Designing a minibinder against a Legionellaceae protein

The target was an endospore appendages core domain-containing protein from the Legionellaceae, and the sequence used may represent one domain of it.

Target sequence: MTKYIHLSIVLLIGFLCSQAHAQKTINLSPNETKLLANNTLWTINATCTIQGSKRSHGKIKISVLKNKGTINGKNLSTGHATTVTVKNNSSISVSAEAGTQINLINLGNEGLQAVCNT

The binder was a helical miniprotein of 92 residues.

Starting design: SDAEFEKMSSSAKRRRIRASVRQGERNADALSKGAAKAKSPEYKAHVIQQAYVFLQQQRALLKKAREEDDDEQINKIRSLMRRARRIIRKLQ

Folding the sequences together gives this model.
């Protein structure tokens, strides 16, 4: 049985905003987990800019728990995950089909902020 | 964001608007498919809710298309809004 040290799950309701101007900020403490859900009937496309505290590379594990999407062009379906290495101002492209649930885990030792625009 | 959009050149704004209209067309198709499958009162209510969200998004996009005087996109957006309103009426 595998245990996680700082597992926090927060359900974030969709990226529901105007298509031209939606922005959402996601904060991830070290080892924090957040669940994101696309509760719309359509695909959400977002570009997320990562802000770190100072310097070194961070890591974010992105797992698809339901349905499917893409992360930086890589297709992921249910049960699959990818790890993205990030630094300050890194960009992550996300596409989440209707009903997709994604789990984010900050694997680094520093807090990260993702500023996502649809 | 609104700030980023307002800094763009007119040609860049028009390209962004056209891309957003194409996404709206795909979203309207998804609404239509959801409406066709809506059997339970709960799922019908969900589709209606999403149609209102869609209308709000199209209204914001319409404002930008009008500011750029892009008649073709204005007409497309208005057509998409009519589709969403028909879906709401059908499911109510």

The site consisted mainly of two target loops, L16 to H21 and N39 to T43, bordered by the strand residues Q23, N45 and N117 and the terminal T118. At the start, binder N27, A30 and L31 on helix 2 and Q50, V53 and F54 on helix 3 surrounded target W42. Binder V47 rested on target L41, while binder Q57 and K64 reached the other loop.

All structures and binding effects described here were predicted by computation, and none was measured. Each candidate was built from the best design so far, the incumbent, and compared with it.

1. The first candidate combined F5->Y in helix 1, S20->A in helix 2 and H46->I in helix 3. Binder F5 and S20 had no stable contact with the target, and H46 only grazed target N39 and L41. Predicted binding after these substitutions deteriorated sharply. No reliable bound structure emerged, so the damage could not be assigned to any one of them, and the sparse original contacts did not explain it.

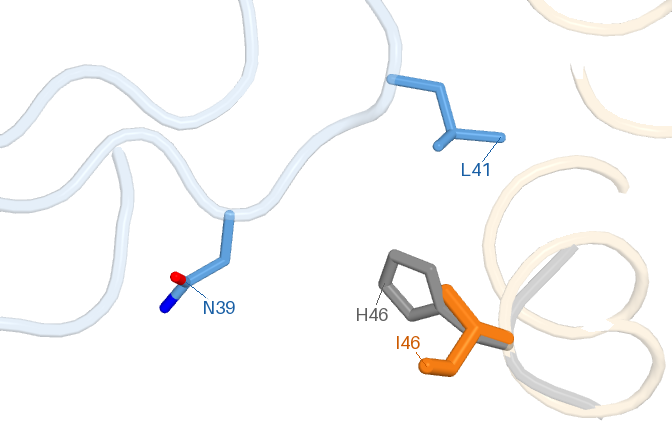
H46->I near target N39 and L41, with the variant laid onto the earlier design's pose, the old side chain in gray, the new one in orange and target residues in blue. Only one of the repeated predictions is pictured each time, with dashes for its possible hydrogen bonds; the text follows the consensus of the predictions, so the two can differ.

2. Q50->N shortened a helix 3 side chain that lay against target T40, L41 and W42. The predicted affinity class improved. Asparagine kept those contacts and added a hydrogen bond to the backbone of L41. With one methylene fewer, it probably held its amide at a better distance from the loop's main chain. This candidate became the incumbent.

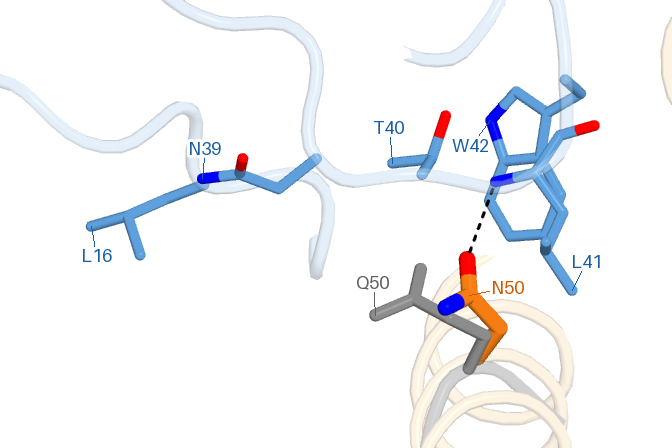
Q50->N with target L16, N39, T40, L41 and W42.

3. N27->W put the largest amino acid at a helix 2 position that touched target W42. Its effect on binding was a probable severe impairment. The complex could no longer be modelled with confidence. Aromatic rings often stack well, but a second indole may have found no room among the binder residues already surrounding W42.

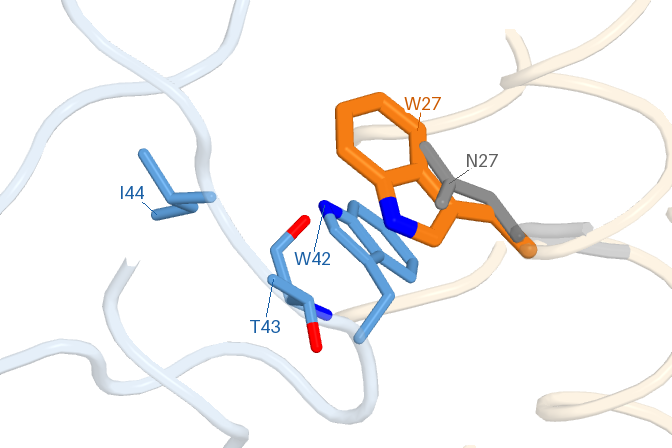
N27->W with target W42, T43 and I44, the variant laid onto the earlier design's pose.

4. Q56->N shortened a helix 3 residue that rested on target S18. Binding was predicted to remain comparable. The asparagine only brushed S18, which suggested that the glutamine's contact had been worth little. The incumbent kept Q56.

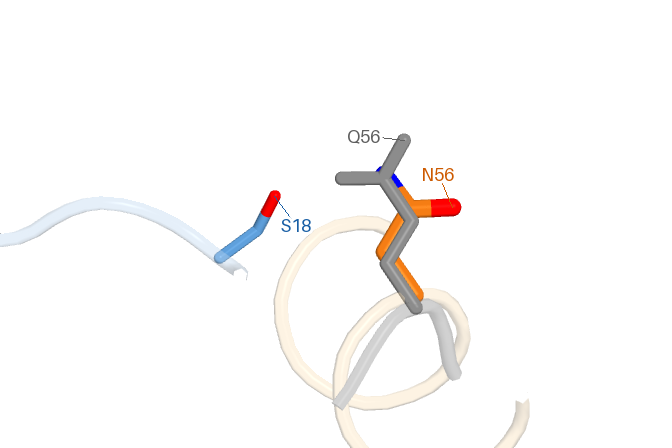
Q56->N beside target S18.

5. A60->V enlarged a helix 3 residue in contact with target A20. The computed affinity class was unaltered. Valine touched the same alanine and found no new partner, so extra hydrocarbon apparently offered little here. The substitution was not retained.

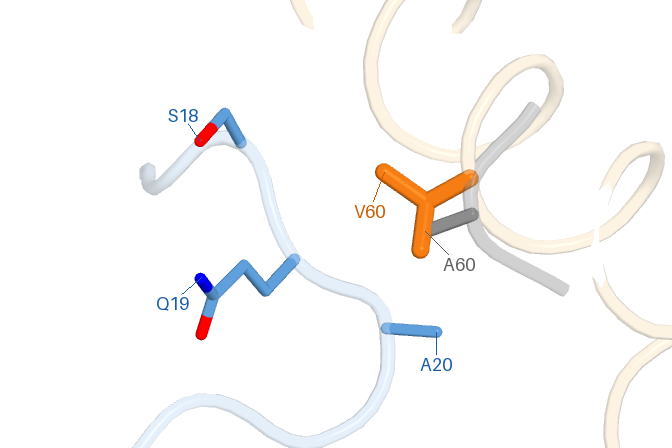
A60->V with target S18, Q19 and A20.

6. N50->Y replaced the binder asparagine that sat against target T40, L41 and W42 and hydrogen-bonded to the L41 backbone. Against this target it was a probable major impairment. No dependable docking arrangement remained. The phenolic ring was likely too bulky for the space, and its hydroxyl would have lain too far out to stand in for the amide.

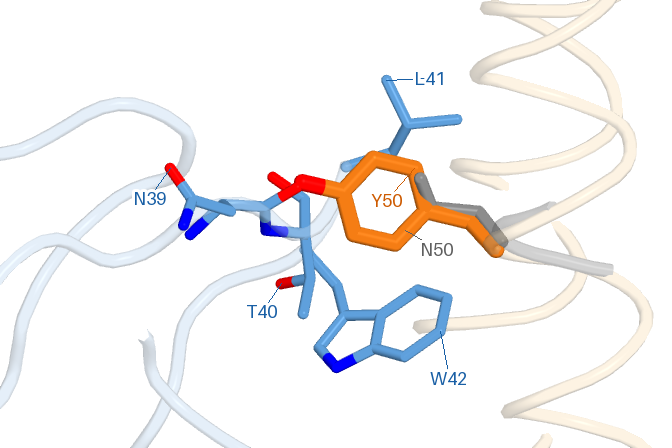
N50->Y with target N39, T40, L41 and W42, the variant laid onto the earlier design's pose.

7. This candidate joined R16->S in helix 2 with N50->D and Q57->N in helix 3. Binder R16 had leaned on target H21, while N50 and Q57 had hydrogen-bonded to the backbones of target L41 and C17, respectively. Modelled binding deteriorated greatly. The binder had no trustworthy placement on the target. Contacts with both loops had been disturbed at once, so this candidate alone could not show which substitution mattered.

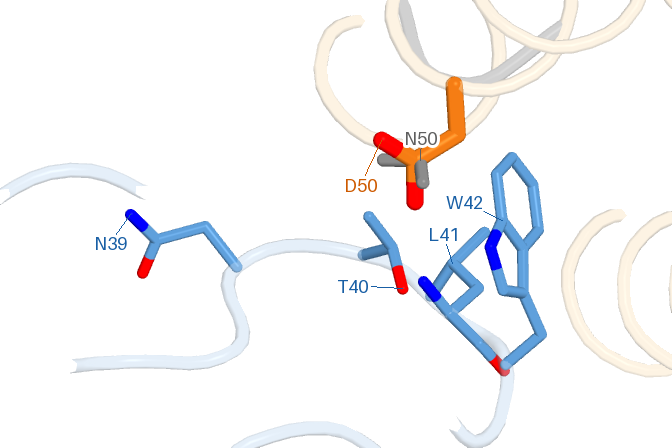
N50->D with target N39, T40, L41 and W42, the variant laid onto the earlier design's pose.

8. N50->D was then made alone, exchanging the amide beside target T40, L41 and W42 for a carboxylate of nearly the same shape. The predicted affinity class was badly compromised. Aspartate kept the packing and even a hydrogen bond to the L41 backbone, so the contacts did not account for the loss. A plausible cause was the cost of stripping water from a negative charge next to leucine and tryptophan. This substitution could by itself have explained the result of candidate 7.

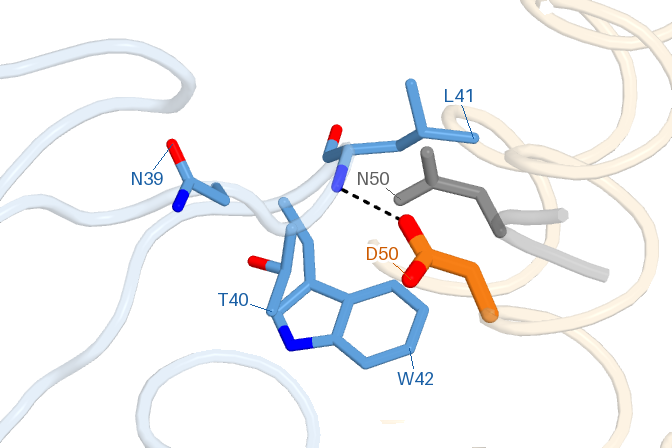
N50->D with target N39, T40, L41 and W42.

9. N27->D made the same amide-to-acid exchange in helix 2, where the asparagine touched target W42. For binding, it was a probable large impairment. Aspartate still lay against W42, and again the contacts gave no explanation. An anion near the electron-rich indole may have been unfavorable. Taken with candidate 3, this suggested that position 27 suited a compact, neutral residue.

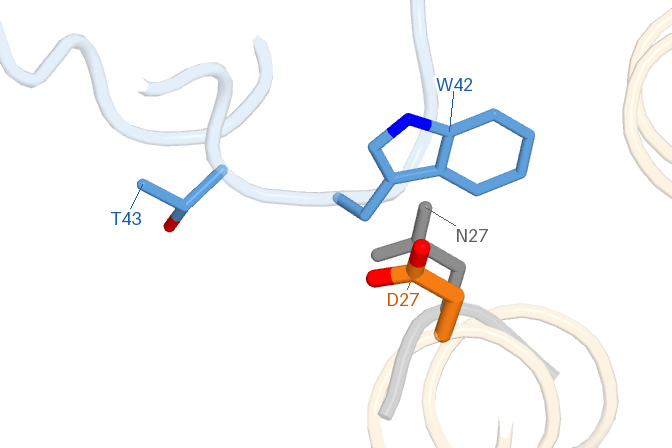
N27->D with target W42 and T43.

10. Q56->S cut back the binder glutamine lying on target S18 to a small hydroxyl side chain. Predicted binding stayed about level. Serine made no persistent contact with the target, further evidence that the glutamine's packing was dispensable. The incumbent was unchanged.

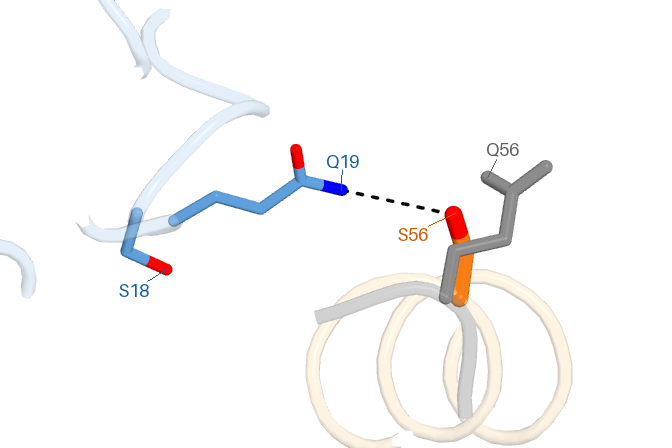
Q56->S with target S18 and Q19.

11. N50->F placed a purely nonpolar ring where the binder's amide met target T40, L41 and W42 and bonded to the L41 backbone. The expected affinity class was severely compromised. As with tyrosine, no credible complex was obtained, so tyrosine's hydroxyl was unlikely to have been the main problem. The series at position 50 pointed to a need for a short, uncharged hydrogen-bonding group: glutamine seemed a little long, the aromatics too large and aspartate unsuitably charged.

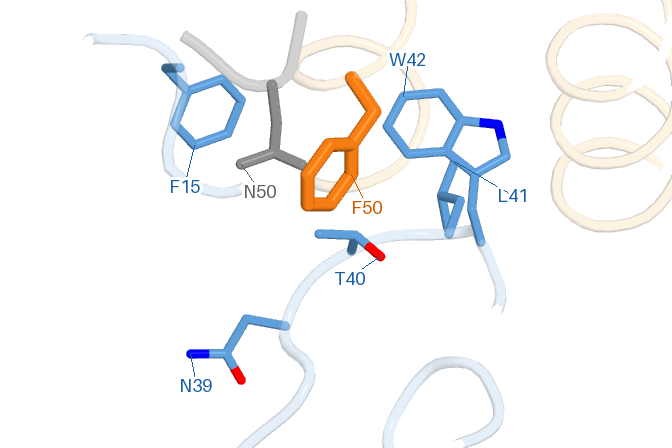
N50->F with target F15, N39, T40, L41 and W42, the variant laid onto the earlier design's pose.

12. Y43->F removed the hydroxyl from a helix 3 residue that made only glancing contact with target L41. For binding, this was a probable wash. Phenylalanine touched L41 just as lightly, so the hydroxyl seemed to contribute little at this edge of the interface. Y43 stayed.

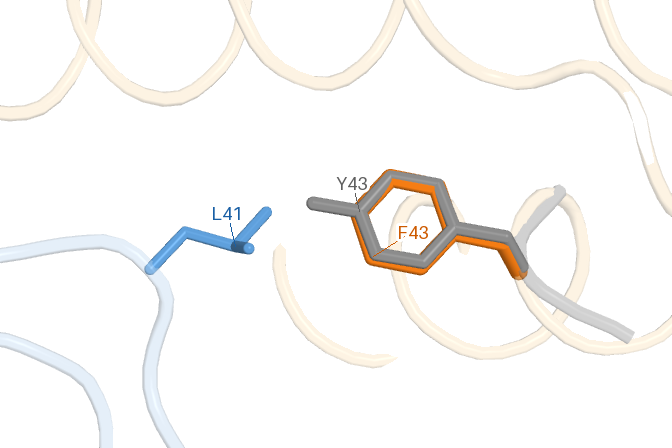
Y43->F beside target L41.

13. R16->H, V53->L and Q57->M were made together. Binder R16 had contacted target H21, V53 had lain on W42, and Q57 had hydrogen-bonded to the C17 backbone. Computed binding remained comparable. H16 had no lasting target contact, L53 stayed on W42, and M57 gave up the hydrogen bond and merely skimmed W42. Either the lost contacts were minor or a gain elsewhere offset them. None of these substitutions was carried forward from this candidate.

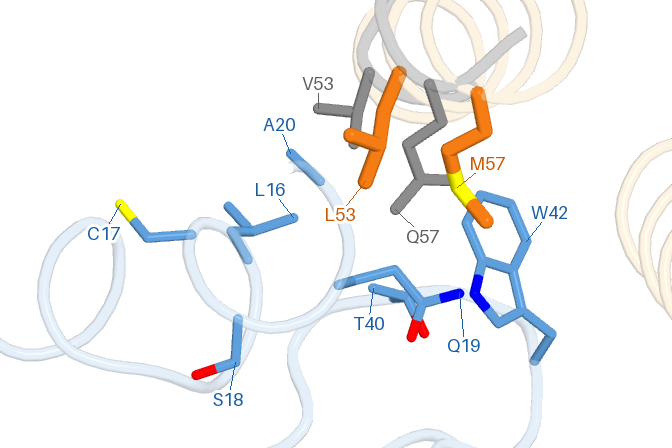
V53->L and Q57->M with target L16, C17, S18, Q19, A20, T40 and W42.

14. The next candidate combined Q23->L in helix 2 with H46->L and V47->F in helix 3. Binder Q23 had lightly touched target T43 and N45, and both H46 and V47 had rested on target L41. The predicted affinity class was heavily compromised. The model gave no convincing bound pose. Phenylalanine may have crowded L41, or H46 may have mattered, since candidate 1 had also replaced it with an aliphatic residue. Neither possibility was tested in isolation.

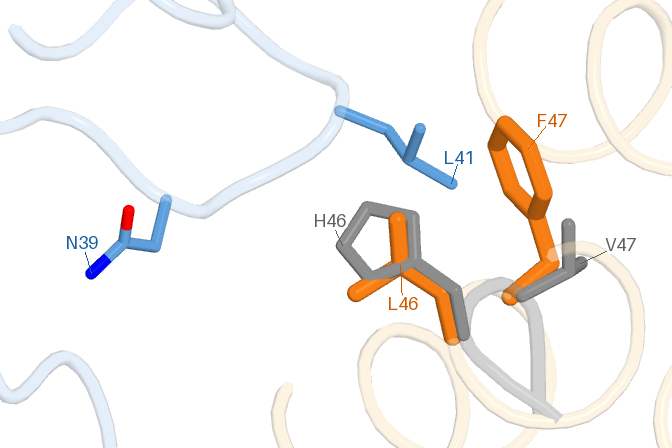
H46->L and V47->F with target N39 and L41, the variant laid onto the earlier design's pose.

15. Q56->L offered target S18 a hydrophobic neighbor in place of the glutamine that had lain against it. The effect on binding was probably neutral. Leucine made only marginal contact with S18 and was not kept. Asparagine, serine and leucine had now all been tolerated, as might be expected of a position with little stake in this incumbent's interface.

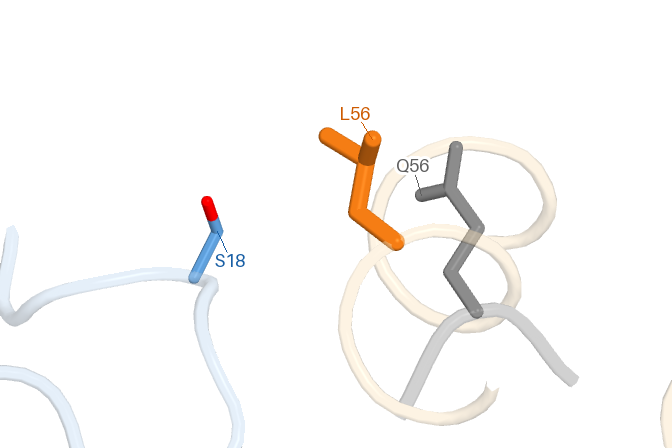
Q56->L beside target S18.

16. A30->S added a hydroxyl to a helix 2 residue that touched target W42. Binding was predicted to be much the same. Serine kept the contact without forming a hydrogen bond to the target, and was presumably small enough to fit where alanine had. The incumbent retained A30.

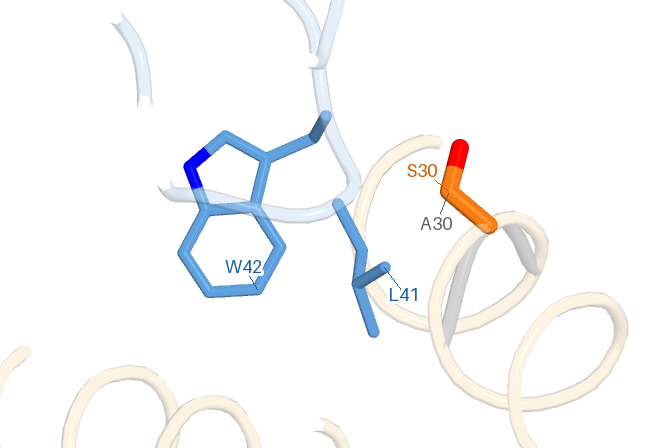
A30->S with target L41 and W42, the old binder laid onto the new pose.

17. A60->S made the same exchange in helix 3, where the alanine met target A20. The predicted affinity class improved. Serine packed against target Q19 and A20 and hydrogen-bonded to Q19 and to the A20 backbone. Elsewhere, binder S1 gained a main-chain hydrogen bond with target H21 and a contact with target Q23, and binder R16 bonded to the backbone of target T118. The hydroxyl probably helped because it found polar partners that valine could not use, though the distant contacts may have shared in the gain. This became the incumbent.

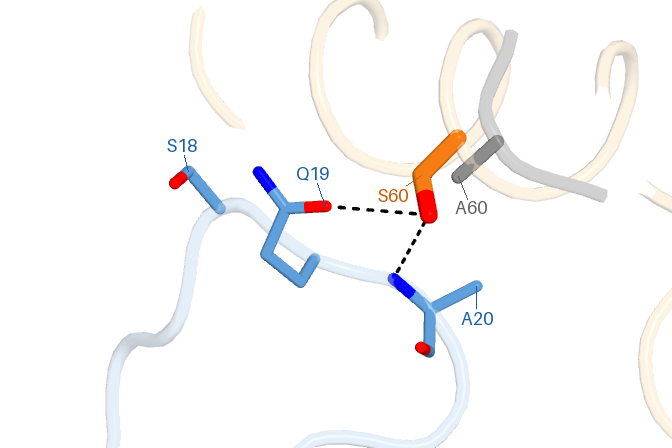
A60->S with target S18, Q19 and A20.

18. This candidate combined S1->Q at the binder's N-terminus, E4->H in helix 1 and S60->E in helix 3. S1 had used its backbone to bond with target H21 and N117 and had touched target Q23. E4 had grazed target Q23 and N117, and S60 had bonded to Q19 and A20. Together the substitutions were a probable impairment of binding. Q1 only packed against N117, while H4 and E60 had no consistent target contact. Binder F5 and R16 also lost touch with H21, and R16 lost its bond to T118. The polar network around this loop seemed to have come apart, although no single substitution could be blamed. The incumbent stood.

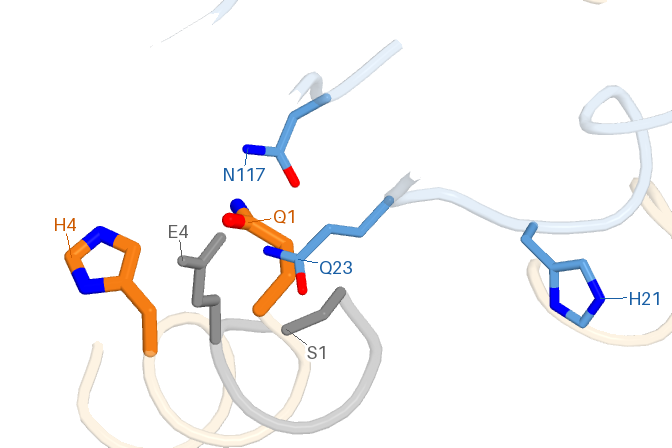
S1->Q and E4->H with target H21, Q23 and N117.

19. F5->M, V53->L and Q56->S were introduced together. In the incumbent, binder F5 lay on target H21, V53 on L16 and W42, and Q56 on S18. Predicted binding improved. M5 kept the H21 contact, L53 touched S18 and W42, and S56 both packed on S18 and hydrogen-bonded to its backbone. Q56->S had been neutral alone in candidate 10, and V53->L had been part of the neutral candidate 13. S60 may since have positioned the loop within reach of S56, but the credit could not be divided. All three substitutions were kept.

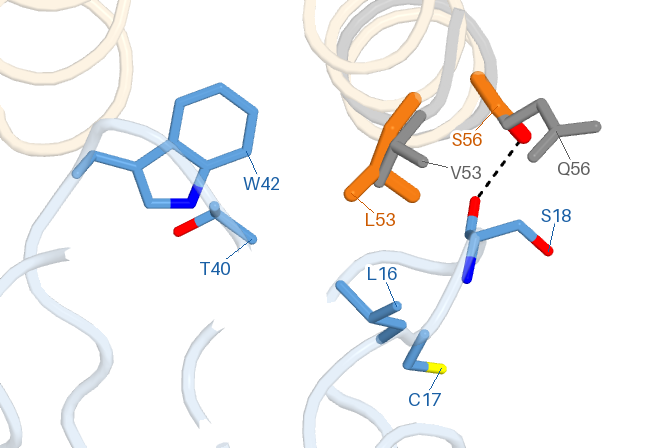
V53->L and Q56->S with target L16, C17, S18, T40 and W42.

Candidate 19 was the best design overall. It carried F5->M, Q50->N, V53->L, Q56->S and A60->S, had a confidently modelled interface, and was predicted to bind far better than the starting design.

Final design: SDAEMEKMSSSAKRRRIRASVRQGERNADALSKGAAKAKSPEYKAHVIQNAYLFLSQQRSLLKKAREEDDDEQINKIRSLMRRARRIIRKLQ

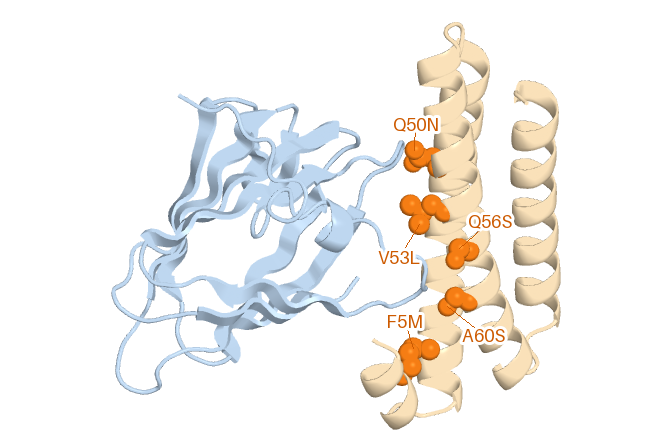
The whole final complex, with the target in pale blue, the binder in pale orange and the side chains that differ from the start as orange spheres.

The predictions favored a close, uncharged fit around target L41 and W42. Binder N27, A30, N50, L53 and F54 enclosed W42, while H46 and V47 lay on L41. The clearest preferences were for asparagine at position 50, where it bonded to the L41 backbone, and for keeping asparagine at 27. Aspartate and the aromatic residues tried at these positions were strongly disfavored. Position 30 accepted alanine or serine, and position 53 accommodated valine or leucine.

Along the target loop from C17 to H21, the predictions favored polar side chains able to reach its backbone. Binder S60 had the best individual support, with S56, Q57 and K64 adding hydrogen bonds and L61 packing on A20. Binder S1, M5, R16 and S20 gathered around target H21. Added hydrophobicity at 56 or 60 brought no predicted benefit, and the combinations that put glutamate at 60 or an aliphatic residue at 46 were disfavored, although those substitutions were never tested alone.